# Fitting a minibinder to a MalT-like TPR surface

How do you cover a surface where greasy and charged groups sit side by side? Burying leucines and aromatic rings is usually favorable, but taking water away from a neighboring arginine or lysine has a price. That is the problem posed by our target, a MalT-like TPR region domain-containing protein from Lentisphaerota.

Here is the target sequence: MNKAIAVSALGDSRGAVALYGKAIVIRERLVNIEGRSELAGKLAWVKAYRAIAMIQLGETEKGKREALNTISILRSEIKRTGRSDLTTVLKWLESQIDNKL

And here is our 67-residue starting binder: SSEEERKLAAMLSKIQRGLFDSKMELEAVPDDPDSSAKEEAILERLDELLKPLLKYHQKKEAVAAAQ

Structure prediction before any mutation:
Amino acid sequence: MNKAIAVSALGDSRGAVALYGKAIVIRERLVNIEGRSELAGKLAWVKAYRAIAMIQLGETEKGKREALNTISILRSEIKRTGRSDLTTVLKWLESQIDNKL
Amino acid sequence: SSEEERKLAAMLSKIQRGLFDSKMELEAVPDDPDSSAKEEAILERLDELLKPLLKYHQKKEAVAAAQ
């Protein structure tokens, strides 16, 4: 029973990665082209979600690379803007990478 | 524990259904400039759907840190 449920959840992770990818495209357009800078935190969260979902799928190197890229972008934006909501997602993502090794 | 595993399975099942619904909703949104509000509304619901998973991970980290 529990293994069957875990296998079903792993199958859902592929759909989750695809959905997060679409969300990133939409939110990048809203933030970077349409000037919706208040959505930068939500953009960072969905990037972080996708990176972790990739790791859960077993795409560990790809997911780690995506997570590190997101961390780098967050650090630059925090330095530029001082936004505390970006700091929250940065700390969460860093903690997930350390736990997921 | 078996109860914790059941709660996790229920949460993941609900998230799985919600992710599929969100994907279908986003695919149905017209490709035009005025669709941005519809797209963000769908994504805001996705954020709410994922909050329990985030809380689960935060709780798990807090327990590990408190040992």

The binder has two helices, and the second makes most of the contacts with this largely helical site. Every structure we discuss, and every gain, loss or tie, is a computational estimate rather than a measurement. Each variant is built from the best design so far and compared with it, and mutations always refer to the binder.

## 1. E44D

We begin in helix 2 by shortening E44, which forms a salt bridge with the target's K42. E44D is predicted to stabilize the complex greatly, and we keep it. The aspartate pairs with both R27 and K42 of the target. Since the charge is unchanged, the likely advantage is its placement, although contacts also change elsewhere.

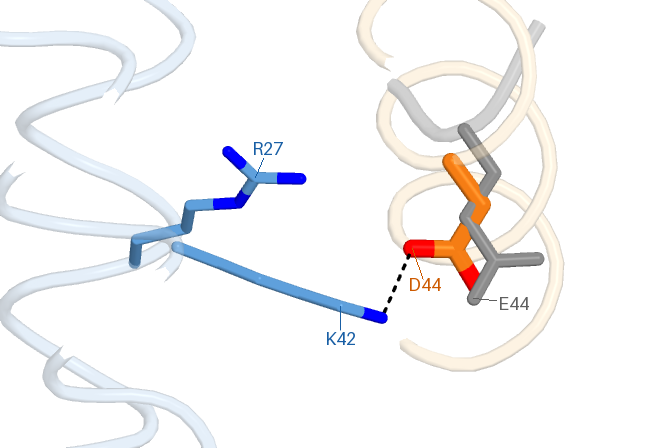
E44D beside target R27 and K42, with the old side chain in gray, the new one in orange and target residues in blue. Throughout, dashed lines are the polar contacts of just the one model drawn; only those that persist from model to model count as bonds in the text.

## 2. L12Q/E27D/S36R

In helix 1, L12 rests against target I5, A6 and A9, and E27 grazes target K22. In helix 2, S36 brushes target R29 and L30. Together, the mutations are predicted to stabilize the complex, and all are carried forward.

The binder shifts. D27 forms a salt bridge with target K22, Q12 makes little contact, and R36 lies against target R29 despite their like charges. The salt bridge may help, but this variant cannot separate the contributions.

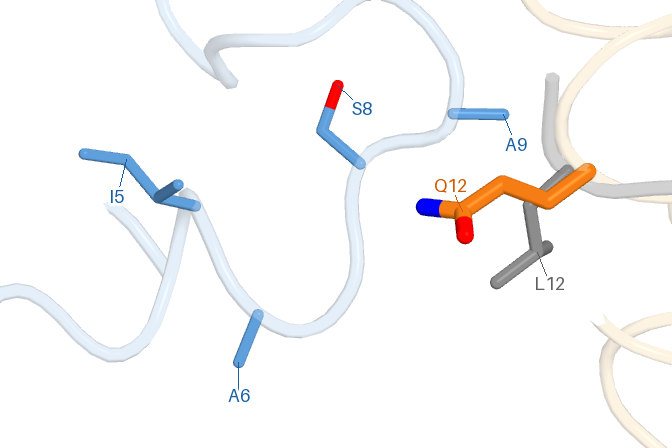
L12Q with target I5, A6, S8 and A9.

## 3. F20A/S22A/P33K

Binder F20 and P33 have no steady partner on the target, while S22, in helix 1, just reaches target L19. This combination is predicted to destabilize the complex, so we leave it behind. A20 now skims target L10, A22 still skims target L19, and K33 finds no partner. These contacts do not explain the loss.

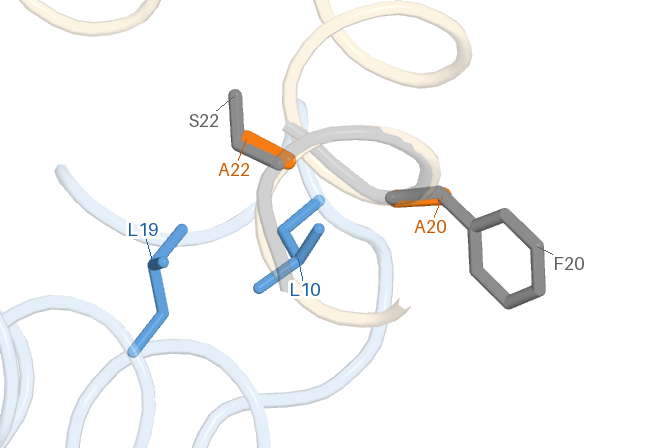
F20A and S22A near target L10 and L19.

## 4. Q12L/D27E/L54Q/K59E

Binder Q12 grazes target A9, and D27 pairs with target K22. In helix 2, L54 nestles against target T88, V89 and W92, while K59 has no lasting contact. The variant is predicted to destabilize the complex severely and is dropped.

L12 regains target I5 and A9, but E27 loses the salt bridge, and Q54 leaves the leucine's patch for target W45. Either loss could matter, as could the return of L12.

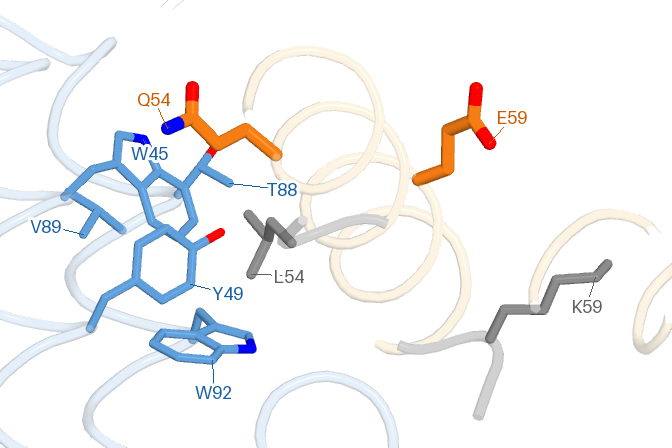
L54Q and K59E, shown with target W45, Y49, T88, V89 and W92.

## 5. K51A

In helix 2, K51 lies along the target's W45. Trimming it to alanine is predicted to destabilize the complex, so lysine stays. A51 has no steady contact with the target. Remember that lysine carries a long hydrocarbon stalk beneath its charge, which probably covers the tryptophan ring in a way that a methyl group cannot.

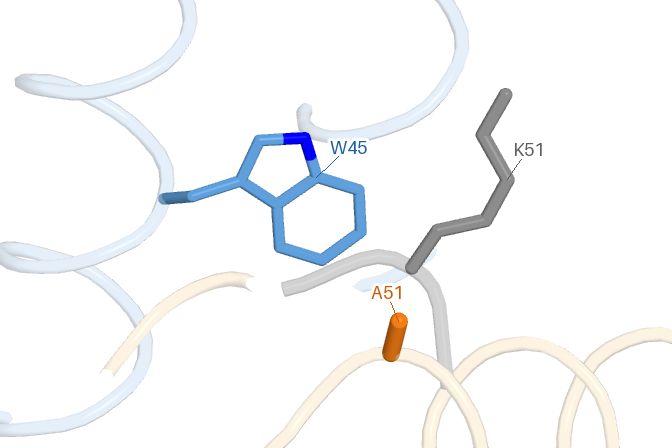
K51A next to target W45.

## 6. K23Q

Over in helix 1, K23 leans on target G15 and L19. Glutamine here is predicted to destabilize the complex, and we discard it. Q23 only brushes those same residues, suggesting that the longer lysine covers this spot better.

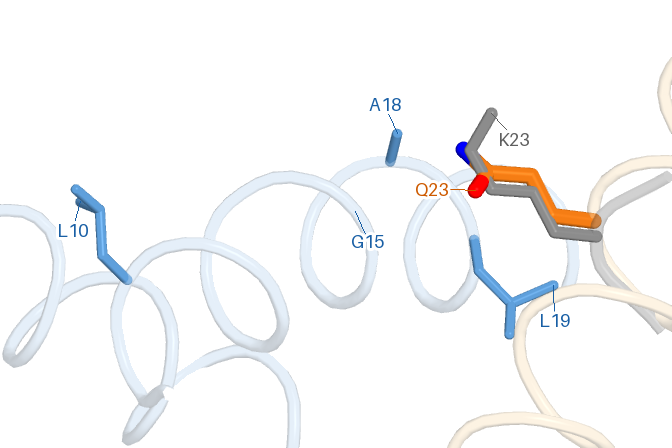
K23Q with target L10, G15, A18 and L19.

## 7. L50M

Binder L50 sits in helix 2 against target W45, V46 and Y49. With methionine, the predicted stability of the complex is essentially unchanged, and the best design so far keeps leucine. M50 holds on to the aromatic residues but loses target V46, while binder K51 gains a salt bridge to target D85. A flexible hydrophobic side chain of similar size seems acceptable.

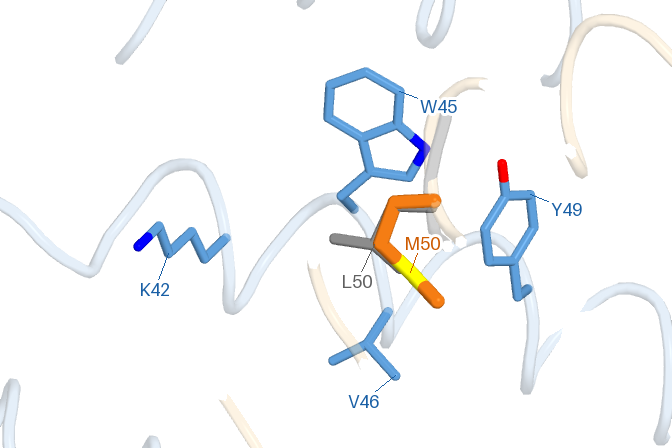
L50M among target K42, W45, V46 and Y49.

## 8. Q16L/L26N/Y56F/E61L

In helix 1, Q16 touches target L10, and L26 covers target K22 and I26. In helix 2, Y56 has no steady partner, and E61 hydrogen-bonds to target Q96. These mutations are predicted to destabilize the complex greatly, and none is kept.

The variant cannot be placed reliably on the target, so we have no new contacts to read. Making the hydrophobic L26 polar is one possible cause.

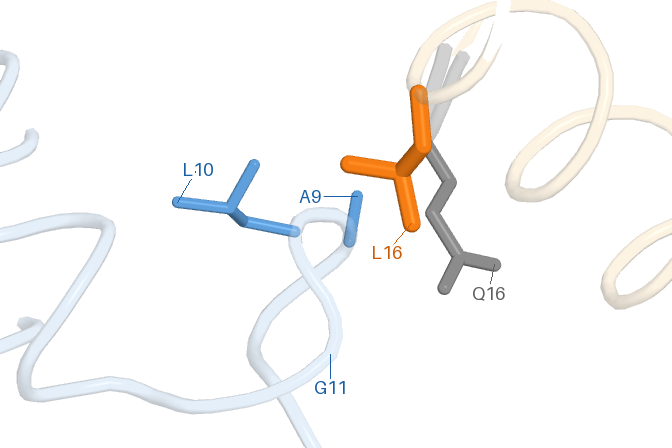
Q16L near target A9, L10 and G11, with the variant laid onto the earlier design's pose.

## 9. D47Q

In the middle of helix 2, D47 forms salt bridges with target R27 and K42. Replacing it with glutamine is predicted to destabilize the complex sharply, so aspartate remains. The binder moves, and Q47 lies against target W45 instead. A neutral amide cannot balance those positive charges, which probably accounts for the loss, even though binder E40 now pairs with target R27.

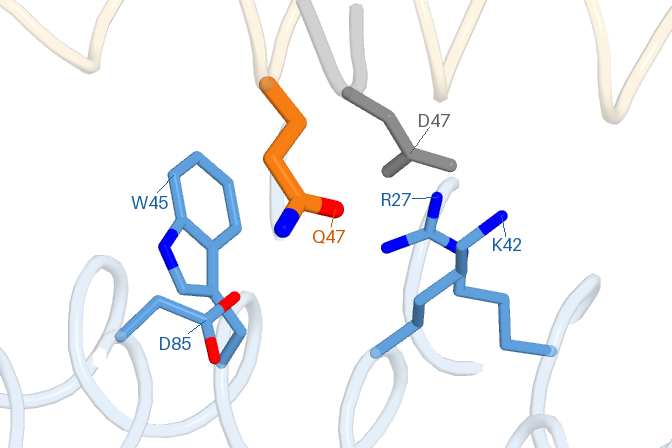
D47Q with target R27, K42, W45 and D85.

## 10. M24K/E39Q/R45K/L46F

Binder M24 and R45 make no lasting target contact. In helix 2, E39 touches target I26 and pairs with target R29, while L46 meets target L19. The set is predicted to stabilize the complex and becomes the best design so far.

F46 spreads across target L19, Y20 and V46. Q39 stays on target I26 without the salt bridge, and neither new lysine engages. The ring's broader coverage is an appealing explanation, but it is never tested alone.

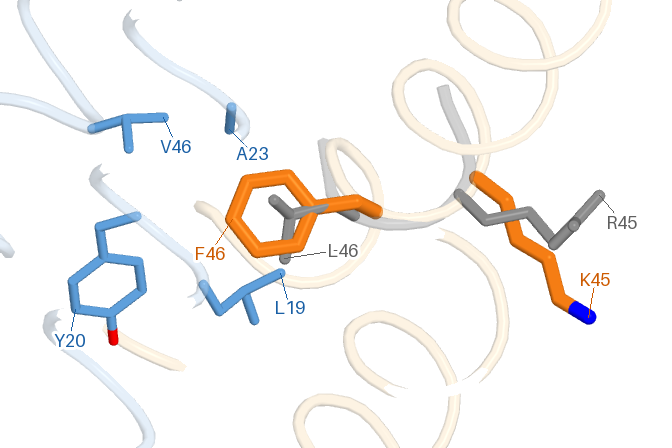
L46F and R45K, shown with target L19, Y20, A23 and V46.

## 11. Q12R/R36L/D44E/L50W

At this point Q12 grazes target D12, R36 sits near target R29, and D44 pairs with target R27. L50 fits against target K42, W45 and Y49. Changing all four is predicted to destabilize the complex strongly, and we keep none of the changes.

R12 reaches target A9, and L36 finds target L30 and E34. However, E44 has no steady partner, and W50 retains only target W45. A lost salt bridge and an oversized ring are both plausible causes.

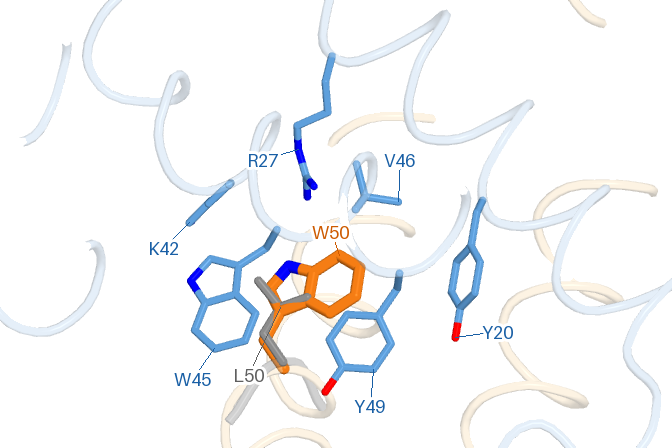
L50W with target Y20, R27, K42, W45, V46 and Y49.

## 12. K23L/R36I/K51L

Now three positive binder residues become hydrophobic: K23 on target L19, R36 near target R29, and K51 on target W45. The prediction is a large destabilization of the complex, so we set this variant aside.

The leucines keep those partners, I36 makes no steady contact, and binder D44 loses its salt bridge to target R27. Any relief of charge repulsion appears to be outweighed, though we cannot say by which mutation.

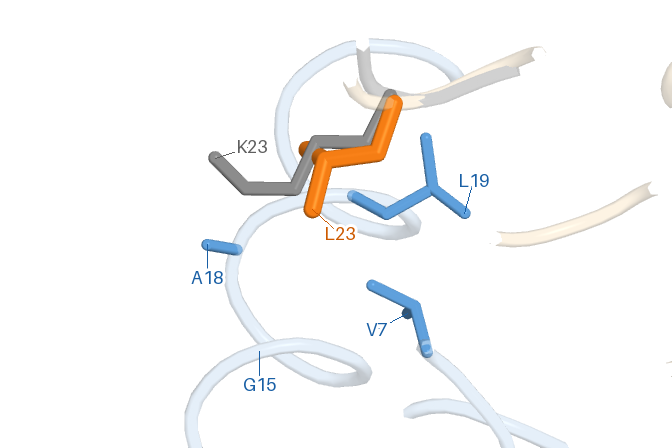
K23L near target V7, G15, A18 and L19.

## 13. Q12L

Binder Q12 makes only glancing contact with target D12. Restoring the original leucine, with nothing else changed, is predicted to destabilize the complex greatly. Glutamine stays.

L12 settles on target A9 and the binder shifts, with D44 trading target R27 for K42. Perhaps the local hydrophobic contact draws the whole binder into a less favorable position.

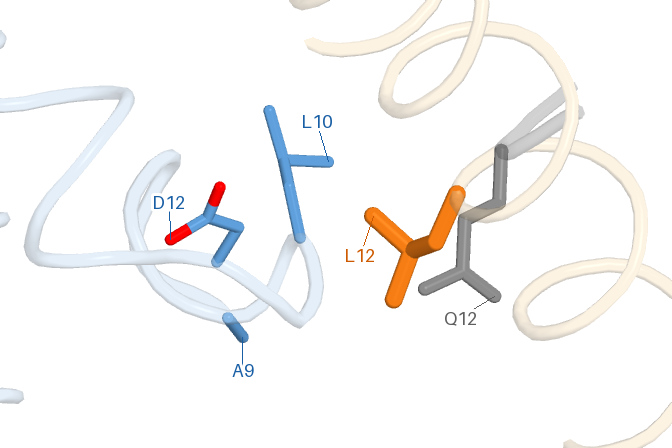
Q12L beside target A9, L10 and D12.

## 14. E40Y

In helix 2, E40 rests on target L30 and forms a salt bridge with the target's own R36, in a loop. Tyrosine is predicted to destabilize the complex substantially and is not retained.

Y40 touches target I26 and L30 and hydrogen-bonds to target E34, but its salt bridge is gone. The binder also moves, and D44 separates from target R27. The new contacts apparently cannot repay the lost charge pairing.

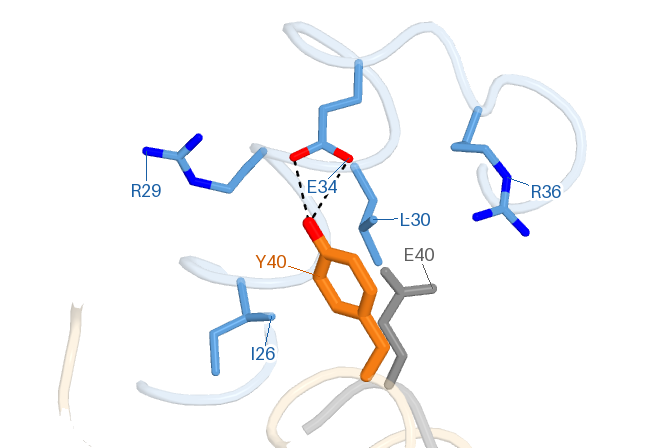
E40Y with target I26, R29, L30, E34 and R36.

## 15. S13A/S22A/D44K/L54Q

In helix 1, S13 has no steady partner and S22 touches target L19. In helix 2, D44 pairs with target R27, and L54 covers target T88, V89 and W92. This variant is predicted to destabilize the complex severely, and we drop it.

No reliable arrangement of the complex emerges. Chemistry suggests that K44 would repel target R27 and that Q54 would suit a largely hydrophobic patch poorly, but neither effect is isolated.

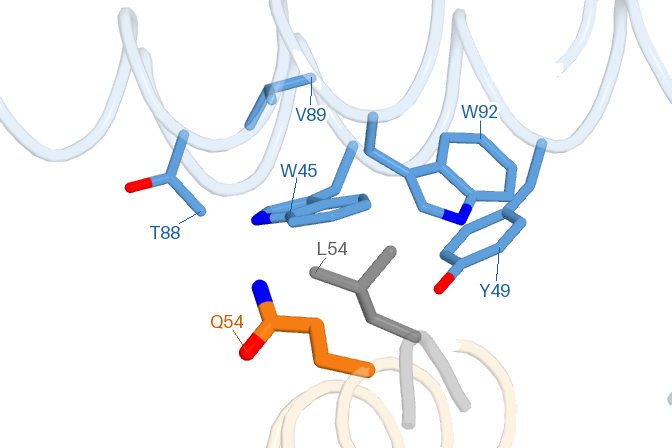
L54Q with target W45, Y49, T88, V89 and W92.

## 16. L19N/D44E/L54F

The binder's L19, in helix 1, meets the target's L19. D44 again starts at target R27, and L54 at target T88, V89 and W92. Together, the mutations are predicted to destabilize the complex greatly, and they are not kept.

The binder shifts. N19 still touches target L19, E44 scarcely reaches target R27 and K42, and F54 moves to target W45 and Y49. Preserving charge or hydrophobicity may not be enough when shape changes, although the polar N19 could also contribute.

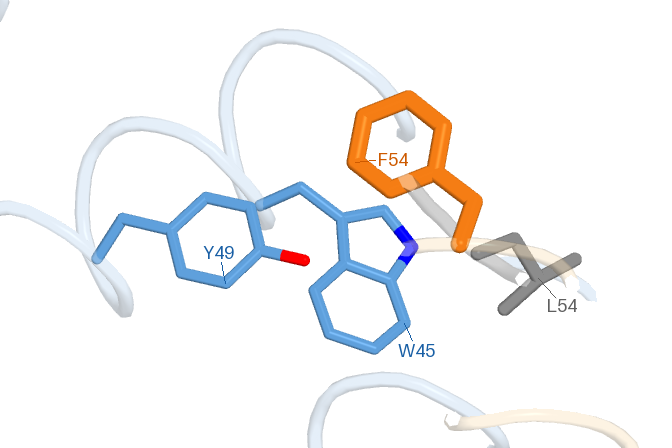
L54F near target W45 and Y49, with the old binder laid onto the new pose.

## What this target asks of a binder

The best design overall is variant 10, which carries L12Q/M24K/E27D/S36R/E39Q/E44D/R45K/L46F. It is predicted to form a far more stable complex than the starting binder, and its interface is modelled with confidence.

Here is its sequence: SSEEERKLAAMQSKIQRGLFDSKKELDAVPDDPDSRAKQEAILDKFDELLKPLLKYHQKKEAVAAAQ

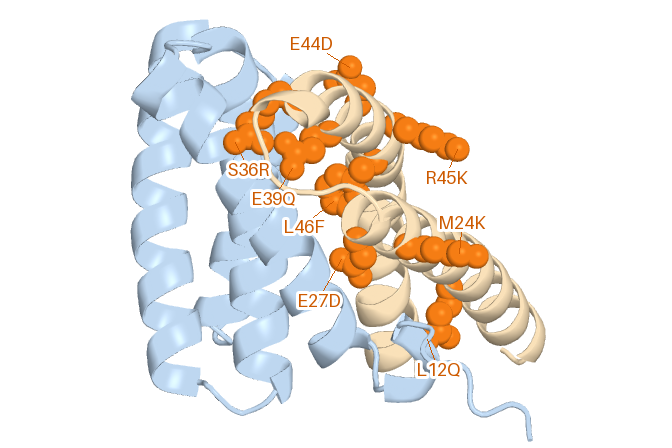
The final complex, with the target in pale blue, the binder in pale orange and side chains that differ from the start as orange spheres.

So what do the predictions favor? First, acidic residues along helix 2: E40 facing target R36, D44 facing target R27, and D47 facing target R27 and K42. Single mutations support each choice, and at position 44 the shorter acid is preferred.

Second, they favor a fitted hydrophobic face. Binder L43 covers target A23 and I26, and F46 spans target L19, Y20 and V46. Leucine or methionine at position 50 meets target W45 and Y49, and L54 sits on target T88, V89 and W92. The evidence for positions 46 and 54 comes from combined mutations, and that for 43 from modelled contacts alone.

Around this core, they favor lysines at binder positions 23 and 51, against target L19 and W45, and glutamine at 12. Binder L26 and D27 meet target K22, though neither is tested alone.

The predictions argue against leucine at binder position 12, against removing the acids of helix 2 and, more tentatively, against large rings at 50 or 54 and a polar residue at 54. Here, an added hydrophobic contact is not expected to help if it costs the salt bridges around the target's R27.